Designing a minibinder against Acinetobacter TusB

The surface covered by this binder lay on TusB, a sulfurtransferase complex subunit from Acinetobacter. It took in the target's last strand, the helix just before it, and a neighboring patch of hydrophobic side chains and polar loops.

Target sequence: MLISTLFLIQSDYSSASTKLVQLQPLLQCSDSVVLMGDAVLHAQHDALQHVERLYVLDTDAALLTPQLPTHIQVISYAQFADICLAHTRCMSIK

Starting minibinder, 90 residues: NNEEEEEVKIMYFQLSENKTIKIVIKIRKSTATIYLYLIEGGEEELLDSVTIPRSKLRKAGLPALELYREVREGDEDAPSKFAEKVKKLQ

The predicted pose of the binder on its target:
């Protein structure tokens, strides 16, 4: 059975960079990342460069509107539920 | 003999330094059972369980997102609020 993890990045702006650097070596090709709240301001972070499935909730996307990176998918709450169910594990990072 | 296929999903939400919320979702052909655990000091305690129709499992996504946000804000009542919201889907 393949383990796929959805990481939920809840960190505040000042700590999120460190958390992303710590996460980077743990990411597998099957994993996905959701940036939440002020963490969305790190959408261009180098640690996320190779993440194929990078998500931002539509309620948070206003912070990114004119500069939204092309590899990020903006999702609704309903899509968030589908994405959670598509992974074997979800983990929050504070 | 139960030959029904069952799929398992697990979610972890850190509530505080020594408390983590673990949600186990067991998905069967027609139903899904959501188990809510508190992990404290390495021990798991079952807080609640709710069985809902499988077709309504997607509707539990908003309560799960609210749980996630409430846990980030340090709301210790977040697990019981989650259980109440999901029970409305029964």
């Amino acid at each position: 059975m393949l383990i796929s993890t959805l990481f939920l990045i809840q960190s505040d702006y000042s700590s999120a960079s460190t958390k992303l650097v710590q996460l980077q070596p743990l990411l597998q090709c099957s994993d996905s990342v959701v940036l939440m709240g002020d963490a969305v301001l790190h959408a261009q972070h180098d640690a996320l460069q190779h993440v194929e499935r990078l998500y931002v909730l539509d309620t948070d996307a206003a912070l990114l509107t004119p500069q939204l990176p092309t590899h990020i998918q903006v999702i609704s709450y309903a899509q968030f539920a589908d994405i959670c169910l598509a992974h074997t594990r979800c983990m929050s990072i504070k | 003999n139960n030959e029904e296929e069952e799929e398992v999903k697990i979610m972890y939400f850190q509530l505080s330094e020594n408390k983590t919320i673990k949600i186990v979702i067991k998905i069967r052909k027609s139903t899904a059972t959501i188990y809510l655990y508190l992990i404290e000091g390495g021990e798991e305690e079952l807080l609640d369980s709710v069985t809902i129709p499988r077709s309504k499992l997607r509707k539990a996504g908003l309560p799960a997102l609210e749980l996630y946000r409430e846990v980030r804000e340090g709301d210790e009542d977040a697990p019981s609020k989650f259980a109440e919201k999901v029970k409305k889907l029964q």

All structures here were computed, and every effect on binding was estimated from them, with no test at the bench. In each round a script mutated the best design so far, called the reference, and the variant was compared with it. Mutations always belonged to the binder.

Round 1. K9N, in the binder's first strand, came with L65Q, in its first helix. Neither original residue had contacts to report, since the starting design could not be placed reliably on TusB. The result was a predicted loss. The variant had no dependable placement either, so the structures offered no explanation.

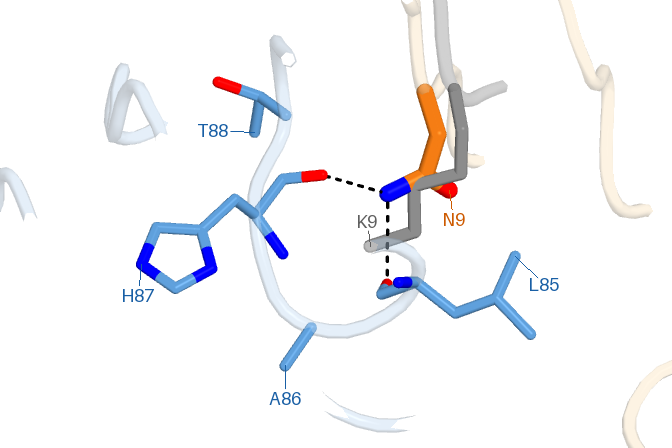
K9N near target L85, H87 and T88, with the old side chain gray, the new one orange and target residues blue. These views use one predicted model apiece and draw its polar contacts as dashes; the discussion ignores those that don't recur across predictions.

Round 2. Y68V exchanged a large aromatic residue in the binder's helix, with no established contacts, for a small branched one. This brought a large predicted gain, and the variant became the reference. The binder now had a defined position, with its V68 against target L8 and M36 and a hydrogen bond from its backbone to target Q10. Tyrosine had probably been too bulky to let the helix settle there.

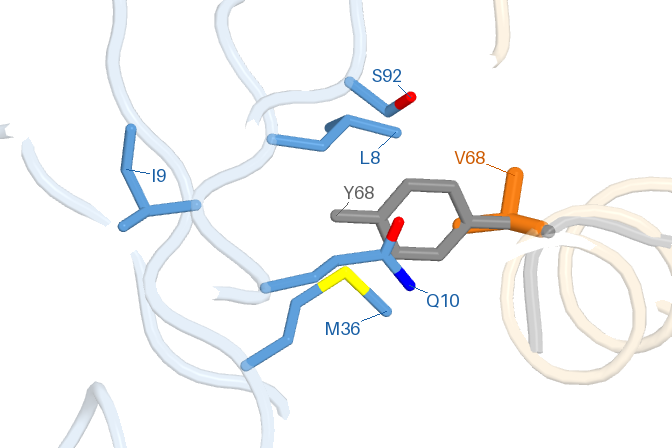
Y68V with target L8, Q10 and M36.

Round 3. V68H put a polar ring in place of the valine that touched target L8, Q10 and M36. A large predicted loss followed. Histidine lay against target M36 and F80 but gave up L8 and Q10, and binder F13, L65 and R69 each lost a contact. Like tyrosine, it seemed to fit this space poorly.

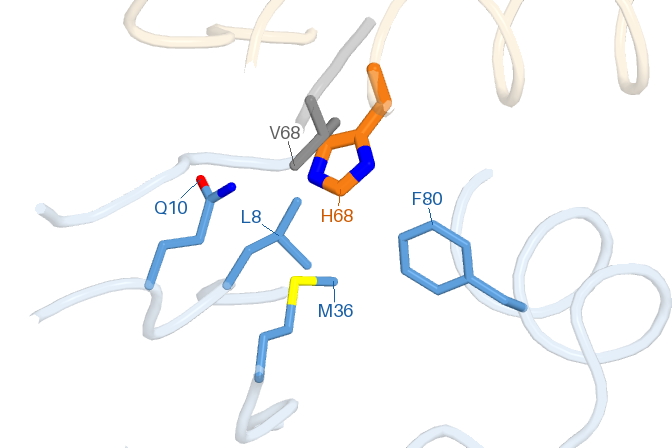
V68H with target L8, Q10, M36 and F80.

Round 4. I10T was combined with V68H. Binder I10 had paired its backbone with target T88 and C90, while the valine rested on target L8 and M36. The predicted loss was large. Threonine kept the pairing, histidine met target Q10 and M36, and binder R72 let go of target K94. Since V68H alone had been so costly, it could account for this result without the threonine.

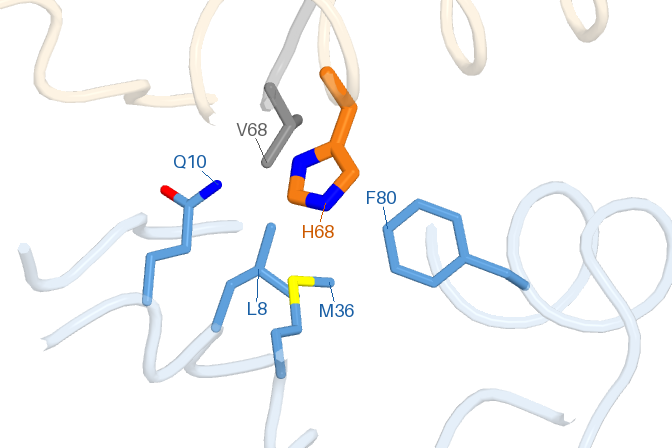
V68H among target L8, Q10, M36 and F80.

Round 5. L15Q and R69W came together. The backbone of binder L15 had bonded to target K94, and binder R69 had made a hydrogen bond to target T59 and a salt bridge with D60. The pair gave a predicted gain and was carried forward. Glutamine kept the backbone bond, and tryptophan spread over target Q10, M36 and G37, although binder V68 and F13 lost their packing. A flat ring plausibly suited the surface left open by a glycine, but this round could not apportion the credit.

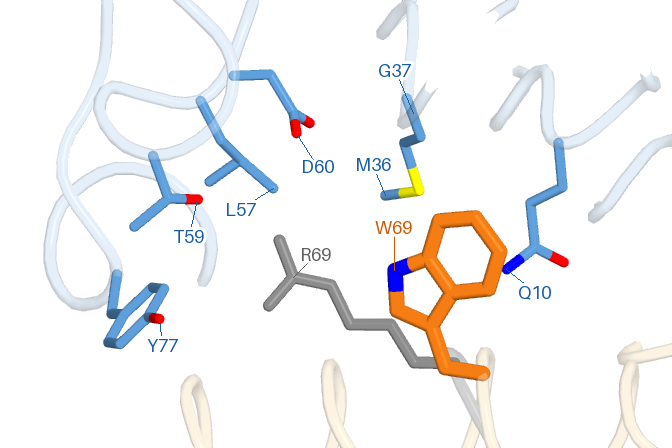
R69W with target Q10, M36, G37, T59 and D60.

Round 6. K9N and Y12K both altered the strand. Binder K9 had lain against target L85 and bonded to its backbone; binder Y12 had leaned on target R89 and paired with C90 and S92. The variant showed a large predicted loss and could no longer be placed reliably. Asparagine may have been too short, or the new lysine repelled by target R89, but neither idea could be checked.

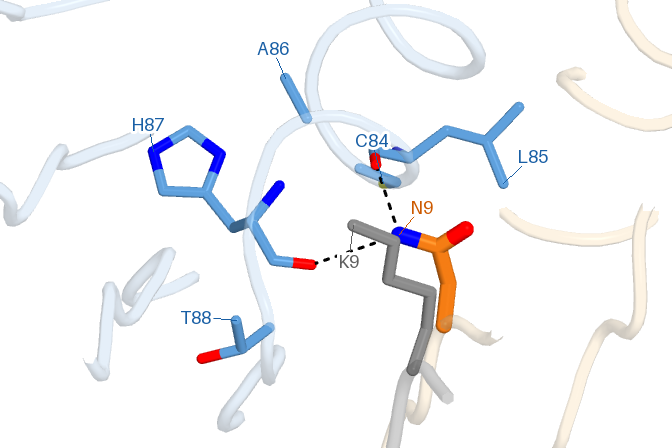
K9N beside target C84 through T88.

Round 7. R72E reversed a charge on the helix. The arginine had touched target Q10 and K94, with a hydrogen bond to each, and formed a salt bridge with D12. The outcome was a large predicted loss. Glutamate still touched target Q10 and kept its own backbone bond to K94, but the other interactions went. It could neither donate a side-chain hydrogen bond nor complement an aspartate, which likely explained the cost.

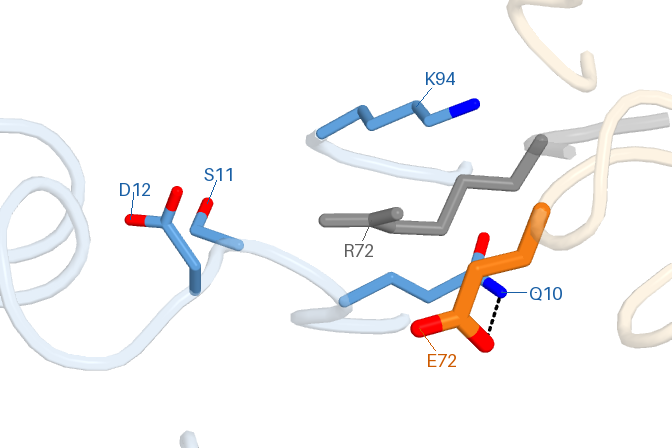
R72E with target Q10, S11, D12 and K94.

Round 8. Q15N shortened the strand residue whose backbone bonded to target K94, and L57Y enlarged a binder helix residue resting on target L85. Together they produced a large predicted loss. Each new residue only grazed its partner, and binder R58 lost its salt bridge with target D82. The binder appeared to have shifted, though either mutation could have been responsible.

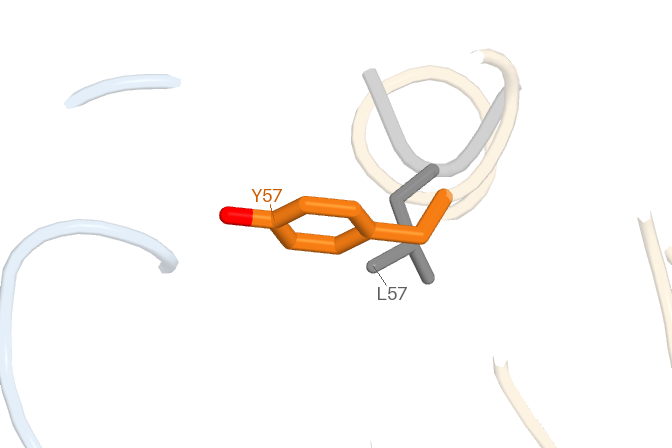
The binder's L57Y, with the old binder laid onto the new pose.

Round 9. W69Q replaced the ring covering target Q10, M36 and G37 with a smaller, polar side chain. This registered as a predicted loss. Glutamine only brushed target Q10, and renewed contact between binder V68 and target L8 did not compensate. As a lone mutation, it pointed to the value of tryptophan itself, presumably for the area it covered.

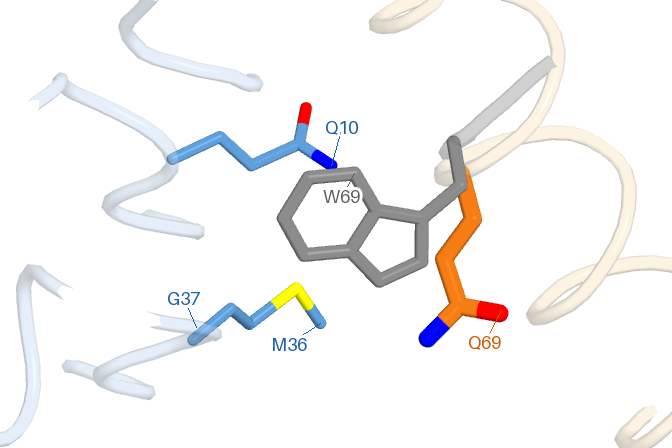
W69Q with target Q10, M36 and G37.

Round 10. K9E and R72F removed two positive charges, the lysine at target L85 and the arginine at target Q10, D12 and K94. There was a large predicted loss, and no trustworthy arrangement of the complex remained. Neither new side chain could donate a hydrogen bond to the target's backbone, a possible cause, but their effects could not be separated.

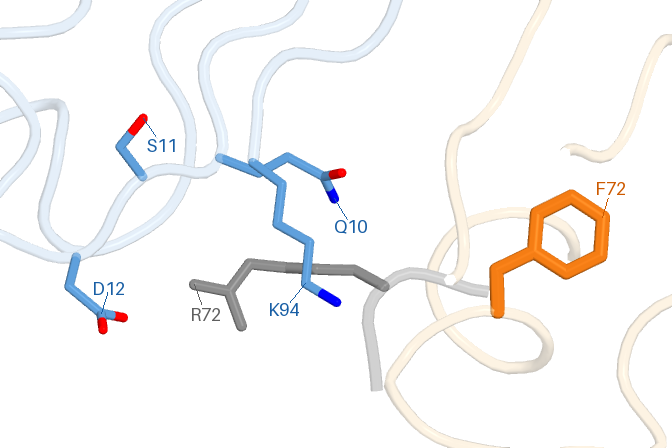
R72F near target Q10, D12 and K94, with the variant laid onto the earlier design's pose.

Round 11. K9P changed the lysine at target L85, and Y12F took the hydroxyl off the tyrosine beside target R89. The predicted loss was large, and the binder's position became uncertain. Proline, which lacks a backbone NH and tends to disrupt strands, was the likelier cause on chemical grounds, although neither mutation was tried alone.

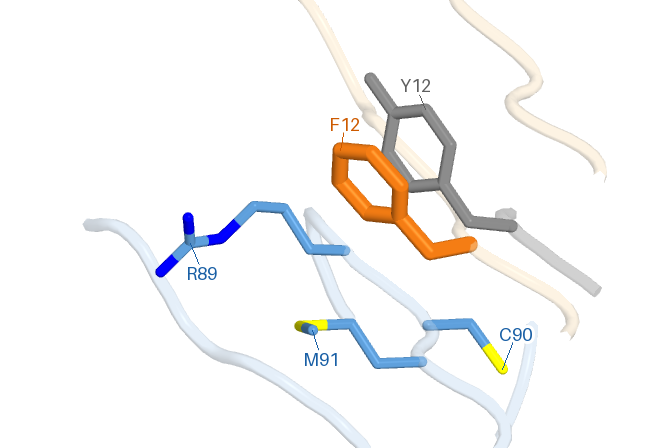
Y12F with target R89, C90 and M91.

Round 12. W69L set an aliphatic side chain where tryptophan had covered target Q10, M36 and G37. It led to a large predicted loss. Leucine scarcely reached target Q10 and M36, even as binder V68 regained its packing on target L8 and M36. Hydrophobicity alone was apparently insufficient at binder position 69; the breadth of the ring seemed to matter.

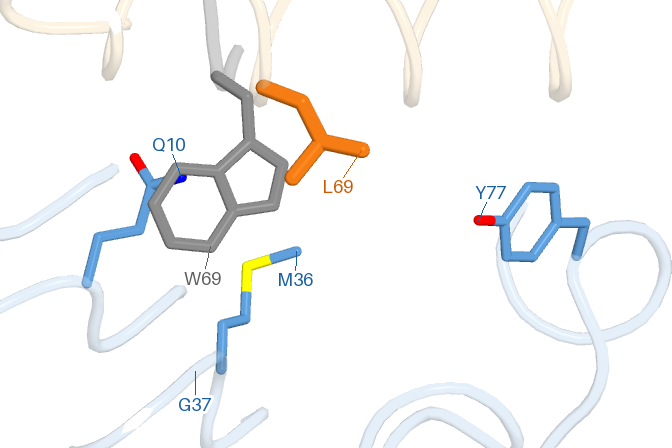
W69L with target Q10, M36, G37 and Y77.

Round 13. Q14V arrived with G61A. Binder Q14 had bonded through its backbone to target S92, while binder G61 only skimmed target Y77, F80 and A81. A predicted gain made this the new reference. Valine kept the bond and alanine settled against target A81, while binder R58 lost its packing on target D82 but retained the salt bridge. Valine generally favors strands, and alanine steadies helices and could fill a small gap, so either may have helped.

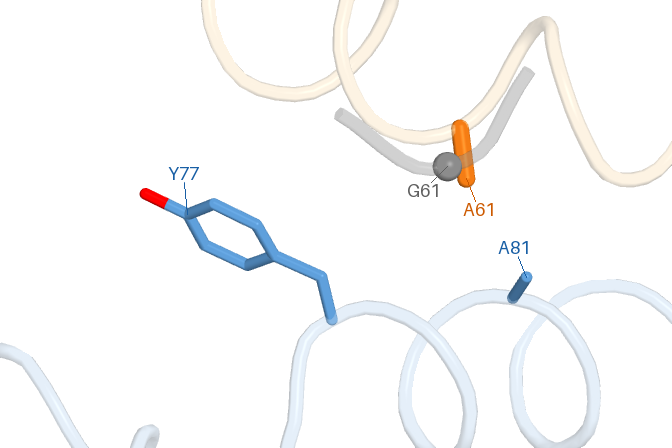
G61A with target Y77 and A81.

Round 14. I10D introduced a negative charge where the binder's backbone paired with target T88 and C90. Predicted binding was essentially unchanged, and the reference kept isoleucine. Aspartate preserved the same pairing, as threonine had, suggesting that this position worked mainly through its backbone.

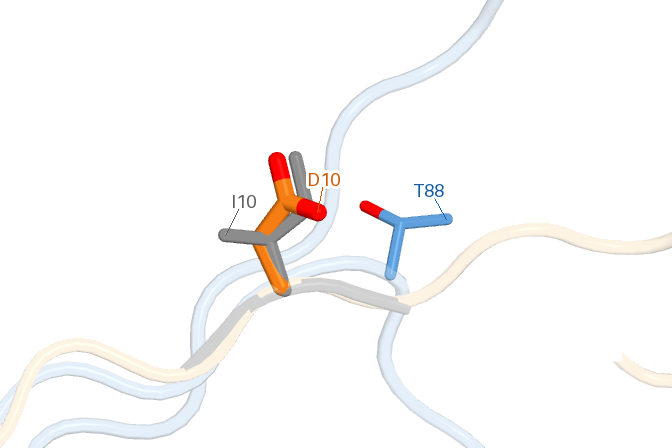
I10D beside target T88.

Round 15. Y12G removed the ring lying on target R89, while L65I reshaped the side chain touching target L57, Y77 and F80. The combination gave a large predicted loss. Glycine maintained the strand pairing but left target R89, isoleucine no longer reached target L57, and binder W69 slipped off target Q10. Backbone bonds seemingly could not make up for lost packing, though each mutation's share was unknown.

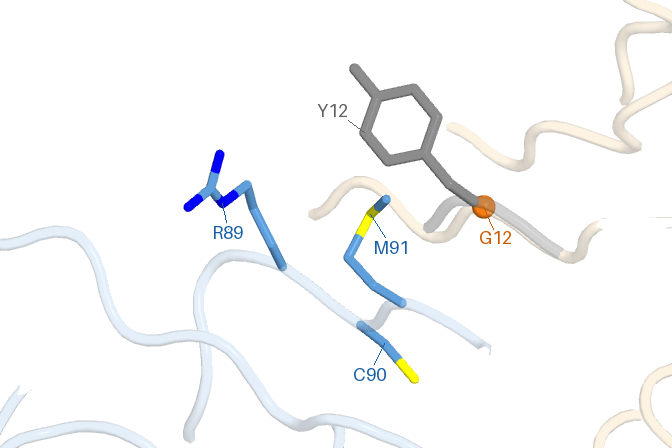
Y12G with target R89, C90 and M91.

Round 16. R58L and A61S faced the target's helix, where the arginine had paired with D82 and the alanine had touched A81. The result was a predicted loss. Leucine traded the salt bridge for contact with target A81 and L85, serine stayed on A81, and binder K9 lost a bond to the backbone of target H87. The missing charge pair or a hydroxyl in a nonpolar spot might have been responsible.

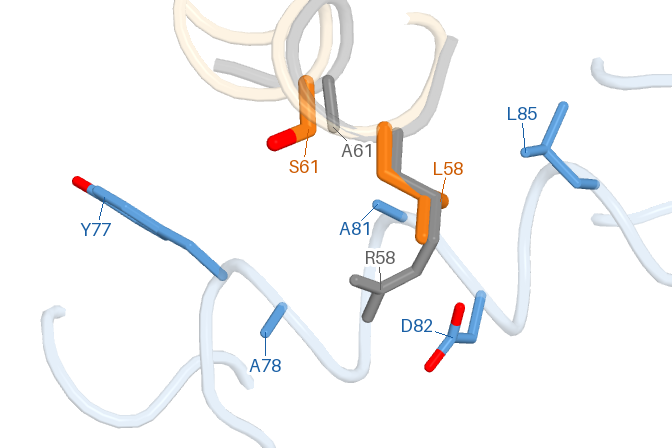
R58L and A61S with target Y77, A81, D82 and L85.

Round 17. Q15L and W69R restored two starting residues, replacing the glutamine bonded to target K94 and the tryptophan over target Q10, M36 and G37. A large predicted loss resulted. Leucine kept the backbone bond, but arginine hardly reached target T59 and did not recover its salt bridge with D60. Given rounds 9 and 12, removing the ring was probably at least part of the cause.

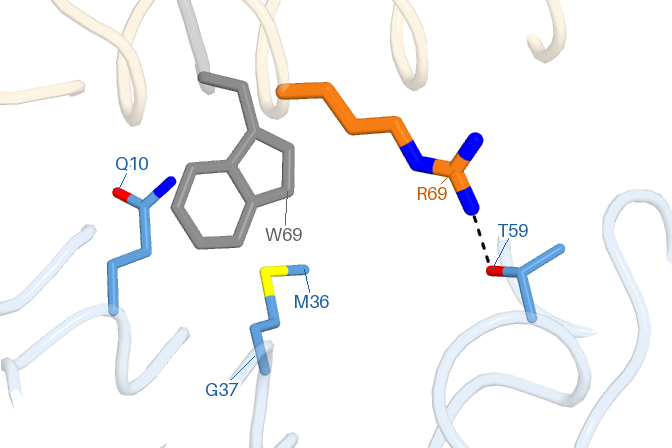
W69R with target Q10, M36, G37 and T59.

The best design overall came from round 13 and carried Q14V, L15Q, G61A, Y68V and R69W. It showed a large predicted gain over the start, with a confidently modeled interface.

Final sequence: NNEEEEEVKIMYFVQSENKTIKIVIKIRKSTATIYLYLIEGGEEELLDSVTIPRSKLRKAALPALELVWEVREGDEDAPSKFAEKVKKLQ

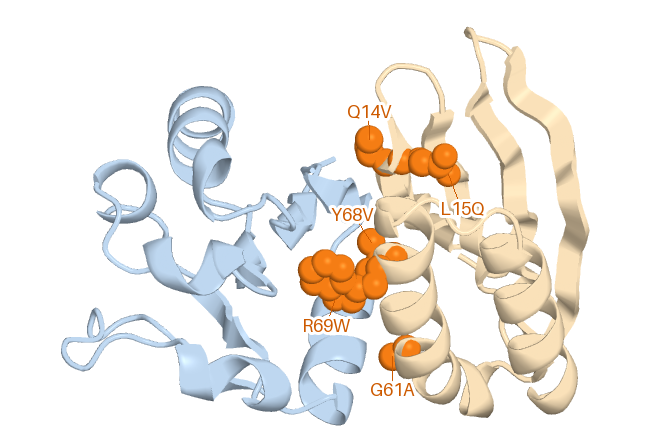
The whole final complex, with the target pale blue, the binder pale orange and side chains that differ from the start as orange spheres.

The predictions favored a binder that laid a strand along target T88 to K94 and a helix across the adjoining surface. Binder positions 10, 12, 14 and 15 supplied backbone hydrogen bonds, and position 10 tolerated even a charge. The favored strand also kept K9 at target L85 and H87, and Y12 on target R89, although these two were only ever changed alongside other mutations.

On the binder's helix, the clearest preferences were a compact valine at 68, a broad tryptophan at 69 over target Q10, M36 and G37, and arginine at 72 by target Q10 and K94, even though its salt bridge with D12 was absent from the final model. Paired mutations gave weaker support for leucines at binder 57 and 65, arginine at 58 opposite target D82, and alanine at 61 against target A81. The choices to avoid in the binder, according to the predictions, were rings at 68, smaller side chains at 69, a negative charge at 72, and probably proline or glycine in the pairing strand.